# Side-chain substitutions in a nanobody directed at an HxlR-family regulator

The surface covered by the nanobody was largely helical, a patch of nonpolar side chains bordered by charged residues and a short loop. It belonged to an HxlR-family DNA-binding transcriptional regulator from Actinomycetes. All structures and binding effects described here were predicted by computation, and none was measured experimentally.

Target sequence: MDDDLIPSVFARDCASRDVLANVTGRWGGLALAALHEGSYRFNALRRRVDGVSEKMLAQTLQALERDGLVRREVQATIPPRVEYSLTDFGARAAAKLVELIELVESEVPAAQAARAAYDRSH

Starting nanobody sequence: QLQLVESGGGLVQAGGSLRLSCTASGSFDGMGWFRQGPGKEREFVAYISSITGKTYYADSVKGRFTISRDNAKNTLYLQMNSLKSEDTAVYYCAAYRILSLSPDVWGKGTRVTVSS

This is the structural model for those sequences.
């Protein structure tokens, strides 16, 4: 069977690997987690994703929109407003990302203890 | 943005209450409290996520301690009720970035002494 016909995150140039990188990257992950709460205008999202620059957030949202995770809508207001929300795919991806974050956070005590033990023996 | 400053420690009688504060100079994905009692190893107390808002507590403090955060002041709180002599420790604030390789940041600690 030719495995080139099946997407794989282990393939170097596979599109699914690029999408995974955007979802699990610092700004992509934080943006998806924030949009999981509900829609945001750009500046509200920038404040919610603390520490991100305007340029970095714009690039991040463009990549997530290009991958079909985020929807960008221009509101007919004065001045015009741009609102970001999750697509169906984006909502499912964000939900799993939040579950992973929660798992990691619930294990902070165990991770700290394991790190201390490792550092003592190395 | 690399600093955490604890305050609010002091002497309190058993059964009493105390509120600790930790002011951060930067942004983090979550913050928590650890403590180190005399002759003991540092142990986890409580943690709150900035991403999900979820809180986590050590079993020894559940129902007695409450962690919270004021985003406007970038300040973490630990409300400690029904204090016991075994709560005597130096309490440390710690801050984490979950979606990066950044190291944890730790405060210098604030001492809590619970007299019986």

Residues were numbered sequentially along each chain, without an antibody numbering scheme. In the starting model, binder Ile51 and Leu99 lay against target Leu30 and Ile101, while binder Tyr47, Ser49 and Tyr56 gathered around target Glu105. Further along that helix, binder Phe34, Phe44, Tyr96 and Trp106 covered target Val108, Pro109 and Gln112. Salt bridges joined binder Asp29, Lys54 and Asp104 to target Arg26, Glu102 and Arg115, respectively. Each mutant was made from and compared with the current lead, initially this starting design, and its substitutions were carried forward only if it ranked better.

(1) The mutant combining Y56T, L99F and S100G was strongly disfavored by the calculation. In the current lead, Tyr56 rested on target Glu105 and Ser106, Leu99 lay against target Gly29, Leu30 and Ile101, and Ser100 only grazed target Arg26. The mutant could not be placed reliably, so its contacts were unknown. Loss of an aromatic ring, added bulk or a more flexible loop could each have contributed.

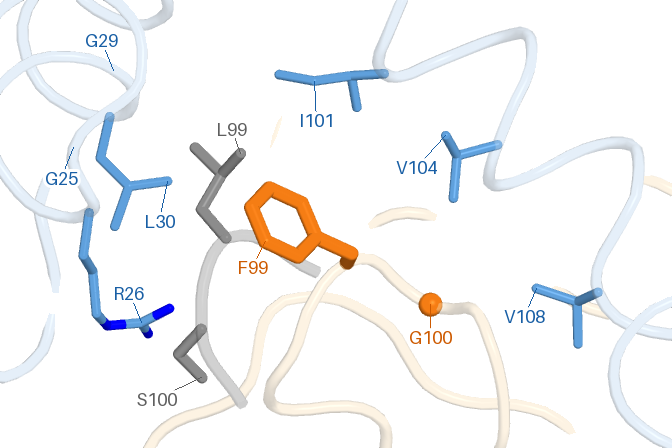
L99F and S100G, overlaid on the earlier design's pose, with old side chains in gray, new ones in orange and target residues, including Arg26, Leu30 and Ile101, in blue. Here and below, any dashes link polar atoms that lie close in one sampled model; the text counts only contacts that most of the models share.

(2) Y96W, R97E and L99G together ranked far worse. Binder Arg97 had sat close to target Arg26, so reversing its charge might have relieved a repulsion. However, the mutant also enlarged the ring that met target Val108 and removed the leucine side chain covering target Leu30 and Ile101. No dependable binding mode emerged, and the three effects could not be separated.

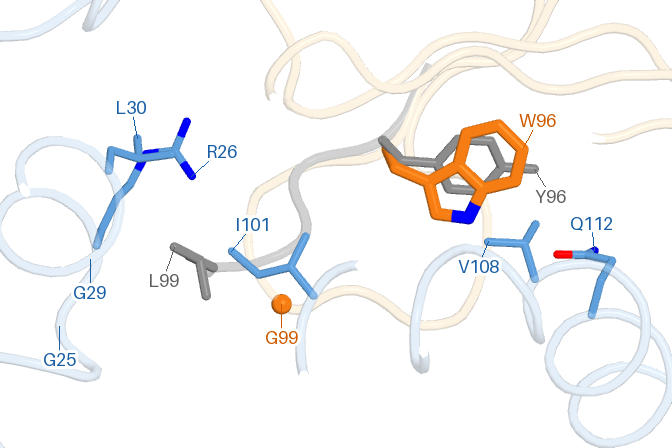
L99G and Y96W, overlaid on the earlier pose, near target Leu30, Ile101, Val108 and Gln112.

(3) Y56T alone was predicted to be very harmful. The binder's tyrosine had lain across target Glu105 and Ser106, and with threonine the complex had no well-defined arrangement. A short, branched side chain probably could not reproduce the ring's broad contact with the helix, despite retaining a hydroxyl group. This substitution could have accounted for the first mutant's result, although its companions were not thereby shown to be harmless.

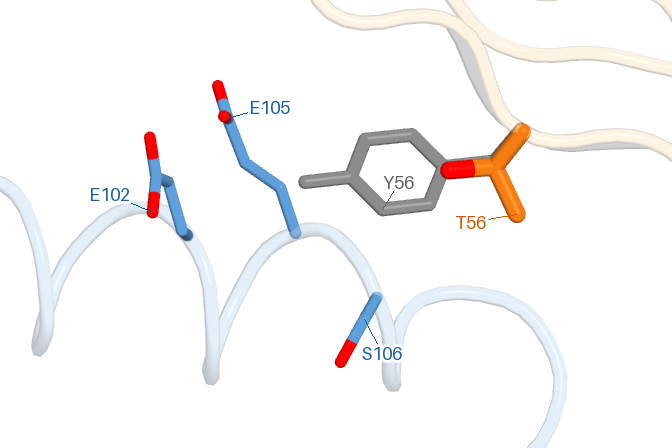
Y56T, overlaid on the earlier pose, beside target Glu102, Glu105 and Ser106.

(4) With D104Y, the modelled interface improved greatly, and this mutant became the current lead. Binder Asp104 had formed a salt bridge with target Arg115, whereas the tyrosine made no persistent target contact, so local interactions did not explain the gain. Elsewhere, binder Ser27 acquired a hydrogen bond to target Arg26, binder Glu41 a salt bridge with target Arg120, and binder Tyr56 a contact with target Pro109. Binder Ser50 lost its backbone hydrogen bond to target Arg48, and binder Ile98 left target Val104 and Glu105. Such scattered changes suggested that the whole nanobody had settled differently.

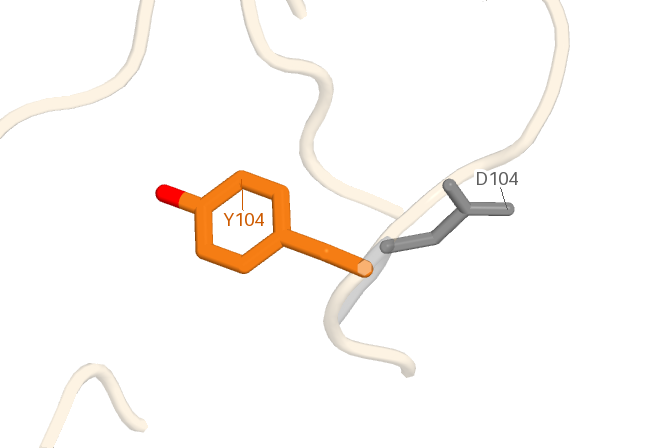
D104Y, with the old binder overlaid on the new pose and no target residue near enough to be drawn.

(5) R97W ranked worse and was not retained. Tryptophan kept the contact with target Arg26 while removing the pairing of two positive charges. Binder Ile98 gained a contact with target Ile101, but binder Leu101 lost its contact with target Val108. The bulky indole may have disturbed the binder's loop enough to outweigh any electrostatic relief.

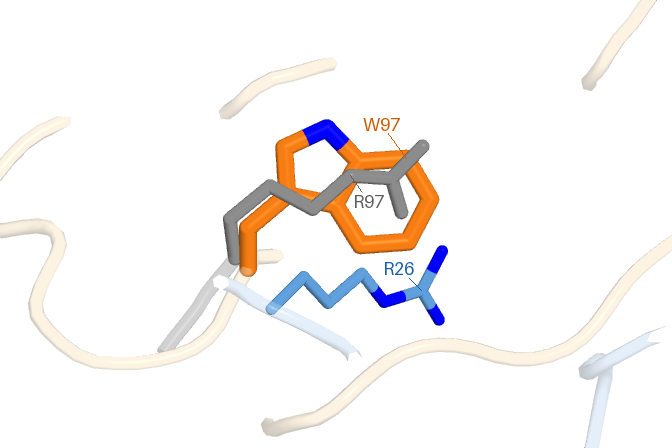
R97W beside target Arg26.

(6) The modelled interface deteriorated sharply with L99F, S102G and Y104D. Binder Leu99 had by now come to rest on target Thr24, Leu100 and Ile101, whereas phenylalanine met target Leu97 and Leu100. Binder Gly102 still hydrogen-bonded to target Arg115, through its backbone, and the restored aspartate recovered its salt bridge to that arginine. Although some other starting contacts returned, those gained in mutant 4 disappeared. This pattern implicated the reversal at binder position 104 without isolating it.

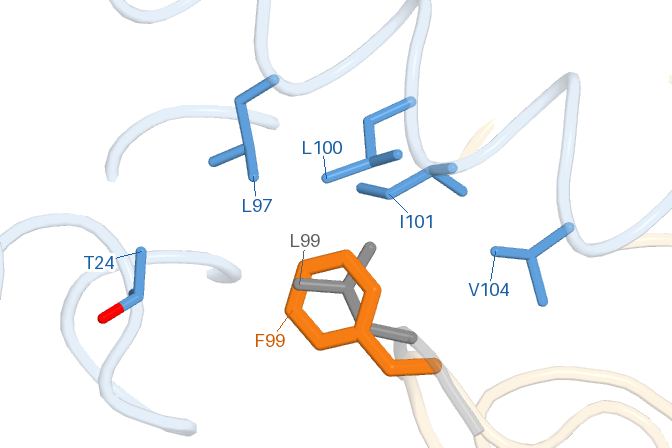
L99F among target Thr24, Leu97, Leu100, Ile101 and Val104.

(7) The calculation strongly disfavored Y96V. Binder Tyr96 had leaned on target Val108, and the valine mutant yielded no trustworthy model of the complex. Valine is chemically compatible with a nonpolar partner, so the likelier difficulty was its short reach, or the loss of support that the ring gave the adjoining binder loop.

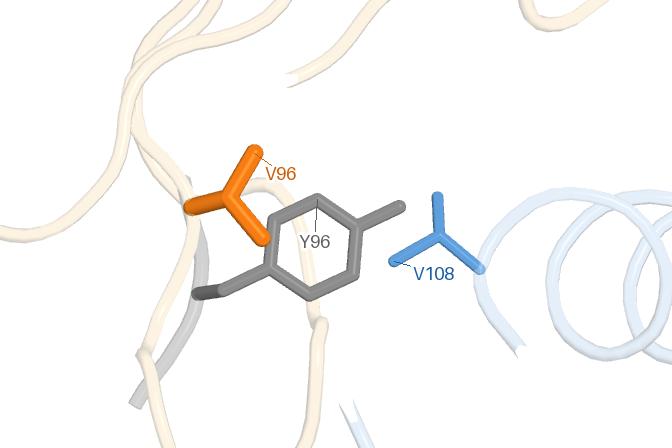
Y96V beside target Val108.

(8) F28A, S50L and I98F were jointly favored by the calculation, and all three joined D104Y in the current lead. Binder Ile98 had touched target Arg26, Gly29 and Leu30. Phenylalanine kept these partners and extended to target Thr24, Gly25 and Ile101, plausibly because the glycines left room for a flat ring close to the target backbone. Binder residue 28 remained marginal to target Arg26, and binder Leu50 only brushed target Arg48. Meanwhile, target Arg26 lost both its hydrogen bond with binder Ser27 and its proximity to binder Arg97. The ring offered the most visible explanation, but this mutant could not apportion the credit.

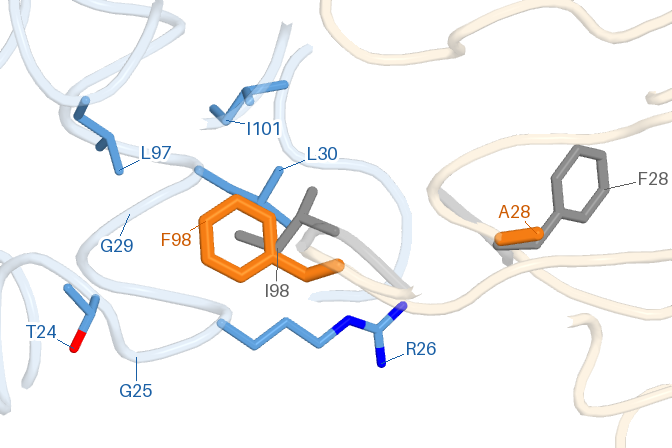
I98F and F28A with target Thr24, Gly25, Arg26, Gly29, Leu30 and Ile101.

(9) F98M was predicted to be harmless, ranking about level with the current lead, which was kept. Methionine retained target Gly29, Leu30 and Ile101 but gave up Thr24, Gly25 and Arg26. Binder Asp29 gained a contact with target Leu30, and binder Arg97 again approached target Arg26. A flexible nonpolar chain apparently sufficed, which argued against a strict need for the ring's wider coverage.

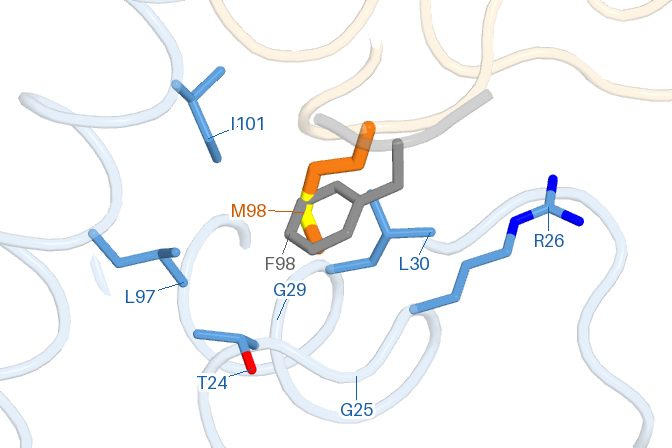
F98M with target Thr24, Gly25, Arg26, Gly29, Leu30 and Ile101.

(10) The mutant carrying I51T, Y56H and L99H ranked far worse. In the current lead, Ile51 covered target Leu30 and Ile101, Tyr56 spanned target Glu105, Ser106 and Pro109, and Leu99 met target Leu100 and Ile101. The replacements were smaller or more polar and probably suited these surfaces poorly, but the mutant's placement was too uncertain to show which mattered most.

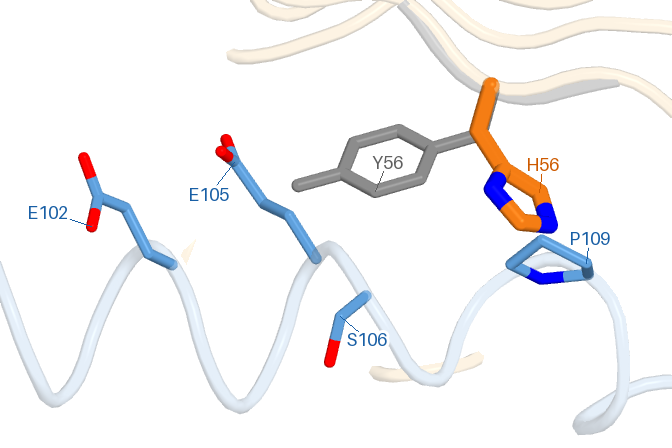
Y56H, overlaid on the earlier pose, near target Glu102, Glu105, Ser106 and Pro109.

(11) S49A, T52I and L99Y were predicted to be very harmful in combination. Alanine removed the hydroxyl through which binder Ser49 had bonded to target Glu105, and tyrosine introduced a larger, polar-tipped side chain where leucine had met target Leu100 and Ile101. Binder Thr52 had only skimmed the target helix. Either a lost hydrogen bond or crowding was plausible, but no reliable complex was obtained to distinguish them.

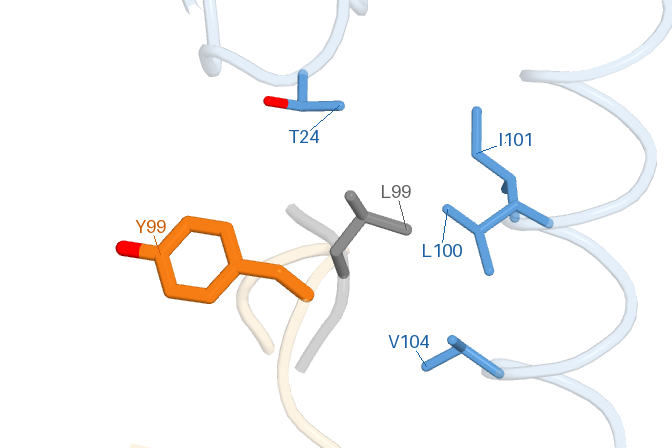
L99Y, overlaid on the earlier pose, among target Thr24, Leu100, Ile101 and Val104.

(12) With L50G, F98I and L99F, the modelled interface deteriorated. Binder residue 50 stayed at the fringe of target Arg48, and the return to Ile98 gave up target Thr24 and Gly25. Binder Phe99 kept target Leu100 and Ile101 and added Thr24 and Leu97, yet this wider contact brought no net benefit. A more flexible backbone at binder Gly50, or the renewed approach of binder Arg97 to target Arg26, may also have counted against the mutant.

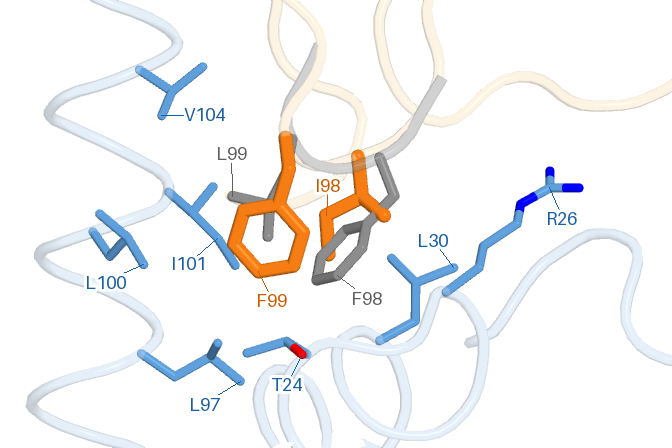
F98I and L99F with target Thr24, Arg26, Leu30, Leu97, Leu100 and Ile101.

(13) I51K was strongly disfavored by the calculation. The backbone hydrogen bond to target Arg48 survived, but the side-chain contacts with target Leu30 and Ile101 were lost, and binder Arg97 moved near target Arg26. The value of binder Ile51 therefore seemed to lie in its branched hydrocarbon, which could cover a nonpolar patch where a charged amine would be costly to bury.

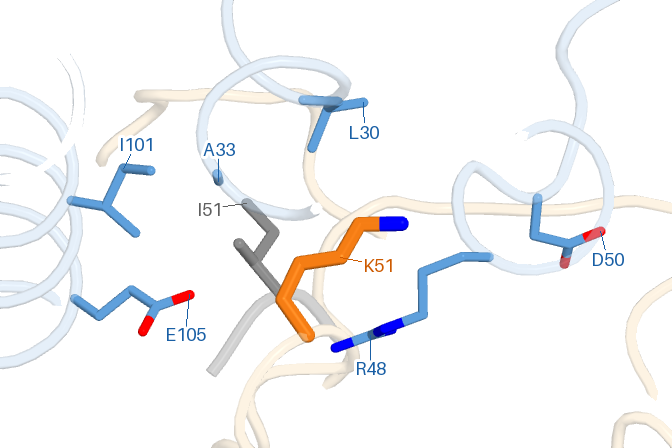
I51K near target Leu30, Ala33, Arg48 and Ile101.

(14) K54Y ranked far worse than the current lead. Binder Lys54 had formed a salt bridge with target Glu102, which a neutral tyrosine could not reproduce, and the mutant found no convincing position on the target. The charge pair was probably important, although poor accommodation of the ring could not be excluded.

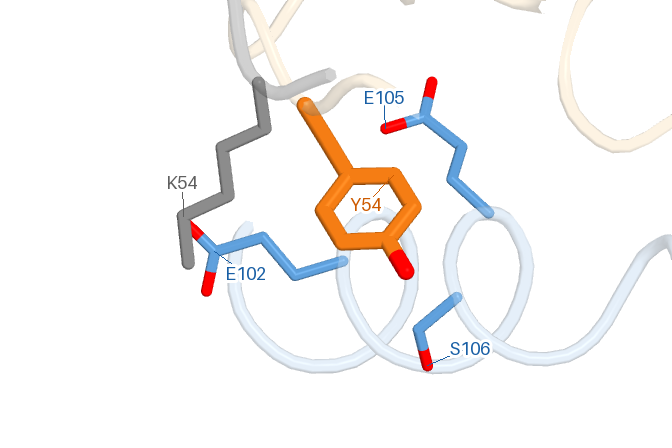
K54Y, overlaid on the earlier pose, beside target Glu102, Glu105 and Ser106.

(15) D29E left the ranking essentially unchanged and was not carried forward. Glutamate preserved the salt bridge with target Arg26 and added a contact with target Leu30, while binder Arg97 came back against target Arg26. The site appeared to accept either chain length with the negative charge in place.

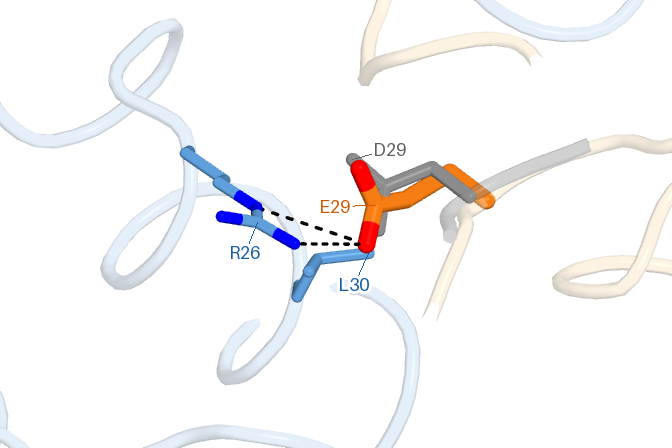
D29E beside target Arg26 and Leu30.

(16) The calculation neither favored nor disfavored L99M, and the current lead stood. Methionine maintained leucine's contacts with target Leu100 and Ile101 and also reached target Val104, while binder Arg97 drew closer to target Arg26. As the only substitution tested alone at binder position 99, it suggested that a similarly sized nonpolar chain could serve equally well.

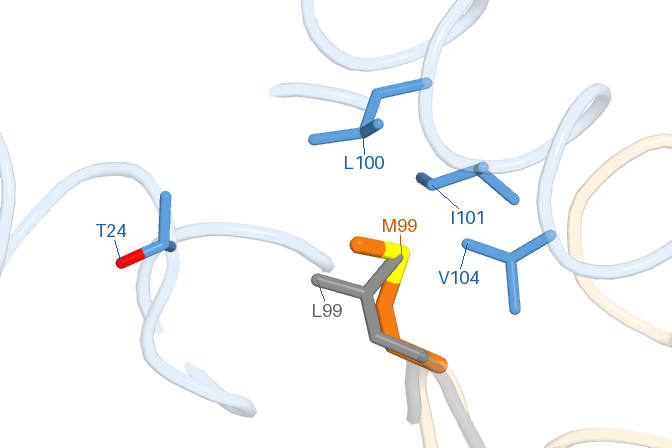
L99M among target Thr24, Leu100, Ile101 and Val104.

(17) S27M was predicted to be harmful. Binder Ser27 had touched target Asp50 and hydrogen-bonded to its backbone. Methionine lay against target Asp50 and Gly51 but lacked that bond. Elsewhere, binder Thr52 gained a hydrogen bond to target Glu105, and binder Arg97 approached target Arg26. A small hydroxyl group seemed to suit this target loop better than additional nonpolar surface.

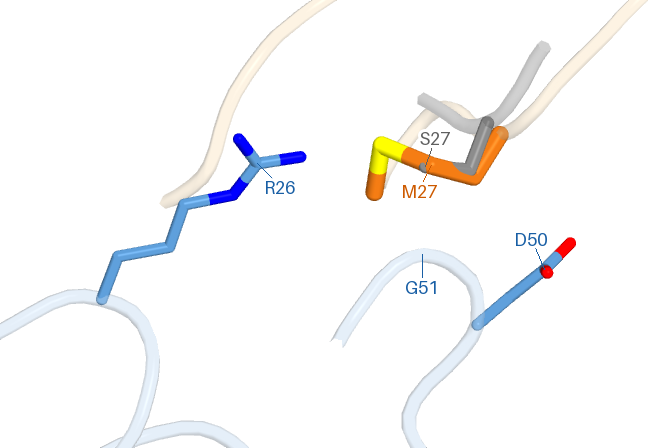
S27M near target Arg26, Asp50 and Gly51.

(18) A28S, Y56V and L99Y together caused a large deterioration of the modelled interface. Binder Ala28 had scarcely reached target Arg26, but the other substitutions removed the ring lying on target Glu105, Ser106 and Pro109 and replaced the leucine facing target Leu100 and Ile101. No credible binding geometry remained. The result was consistent with that of Y56T, since valine and threonine share a short, branched shape, although the individual effects were unresolved.

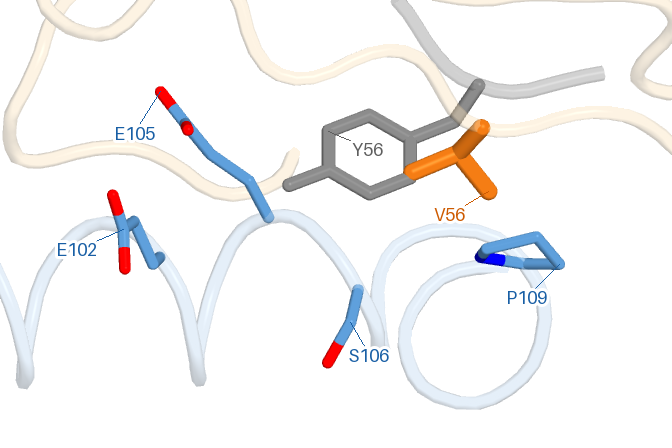
Y56V, overlaid on the earlier pose, near target Glu102, Glu105, Ser106 and Pro109.

The best design overall was mutant 8, which carried F28A, S50L, I98F and D104Y. It ranked far better than the starting nanobody, and its interface was predicted with confidence.

Final nanobody sequence: QLQLVESGGGLVQAGGSLRLSCTASGSADGMGWFRQGPGKEREFVAYISLITGKTYYADSVKGRFTISRDNAKNTLYLQMNSLKSEDTAVYYCAAYRFLSLSPYVWGKGTRVTVSS

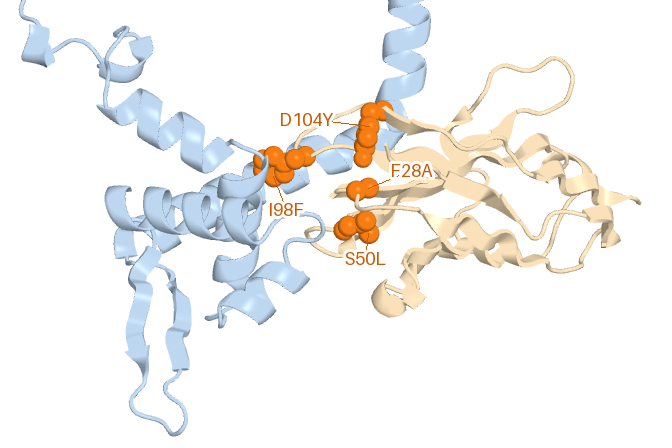
The whole final complex, with the target in pale blue, the binder in pale orange and side chains that differ from the start as orange spheres.

Taken together, the predictions favored nonpolar coverage of target Leu30, Leu100 and Ile101, supplied by binder Ile51, phenylalanine or methionine at position 98, and leucine or methionine at position 99. They also favored tyrosines at binder positions 56 and 96, against the target helix from Glu105 to Pro109. Tyrosine was strongly preferred to aspartate at binder position 104, apparently for an indirect reason.

Around this center, the preferred models matched the target's polar groups, with an acidic binder residue 29 for target Arg26, binder Lys54 for target Glu102, and binder Ser27 for the backbone of target Asp50. Binder Tyr47 and Ser49 bonded to target Glu105, and binder Glu41 paired with target Arg120, although none of these three was tested alone. Within the binder, the predictions argued against short, branched residues at 56 and 96, lysine at 51, tyrosine at 54, methionine at 27 and tryptophan at 97. Aromatic residues and glycine at 99 appeared only in disfavored combinations and so warranted caution, but their individual effects remained unknown.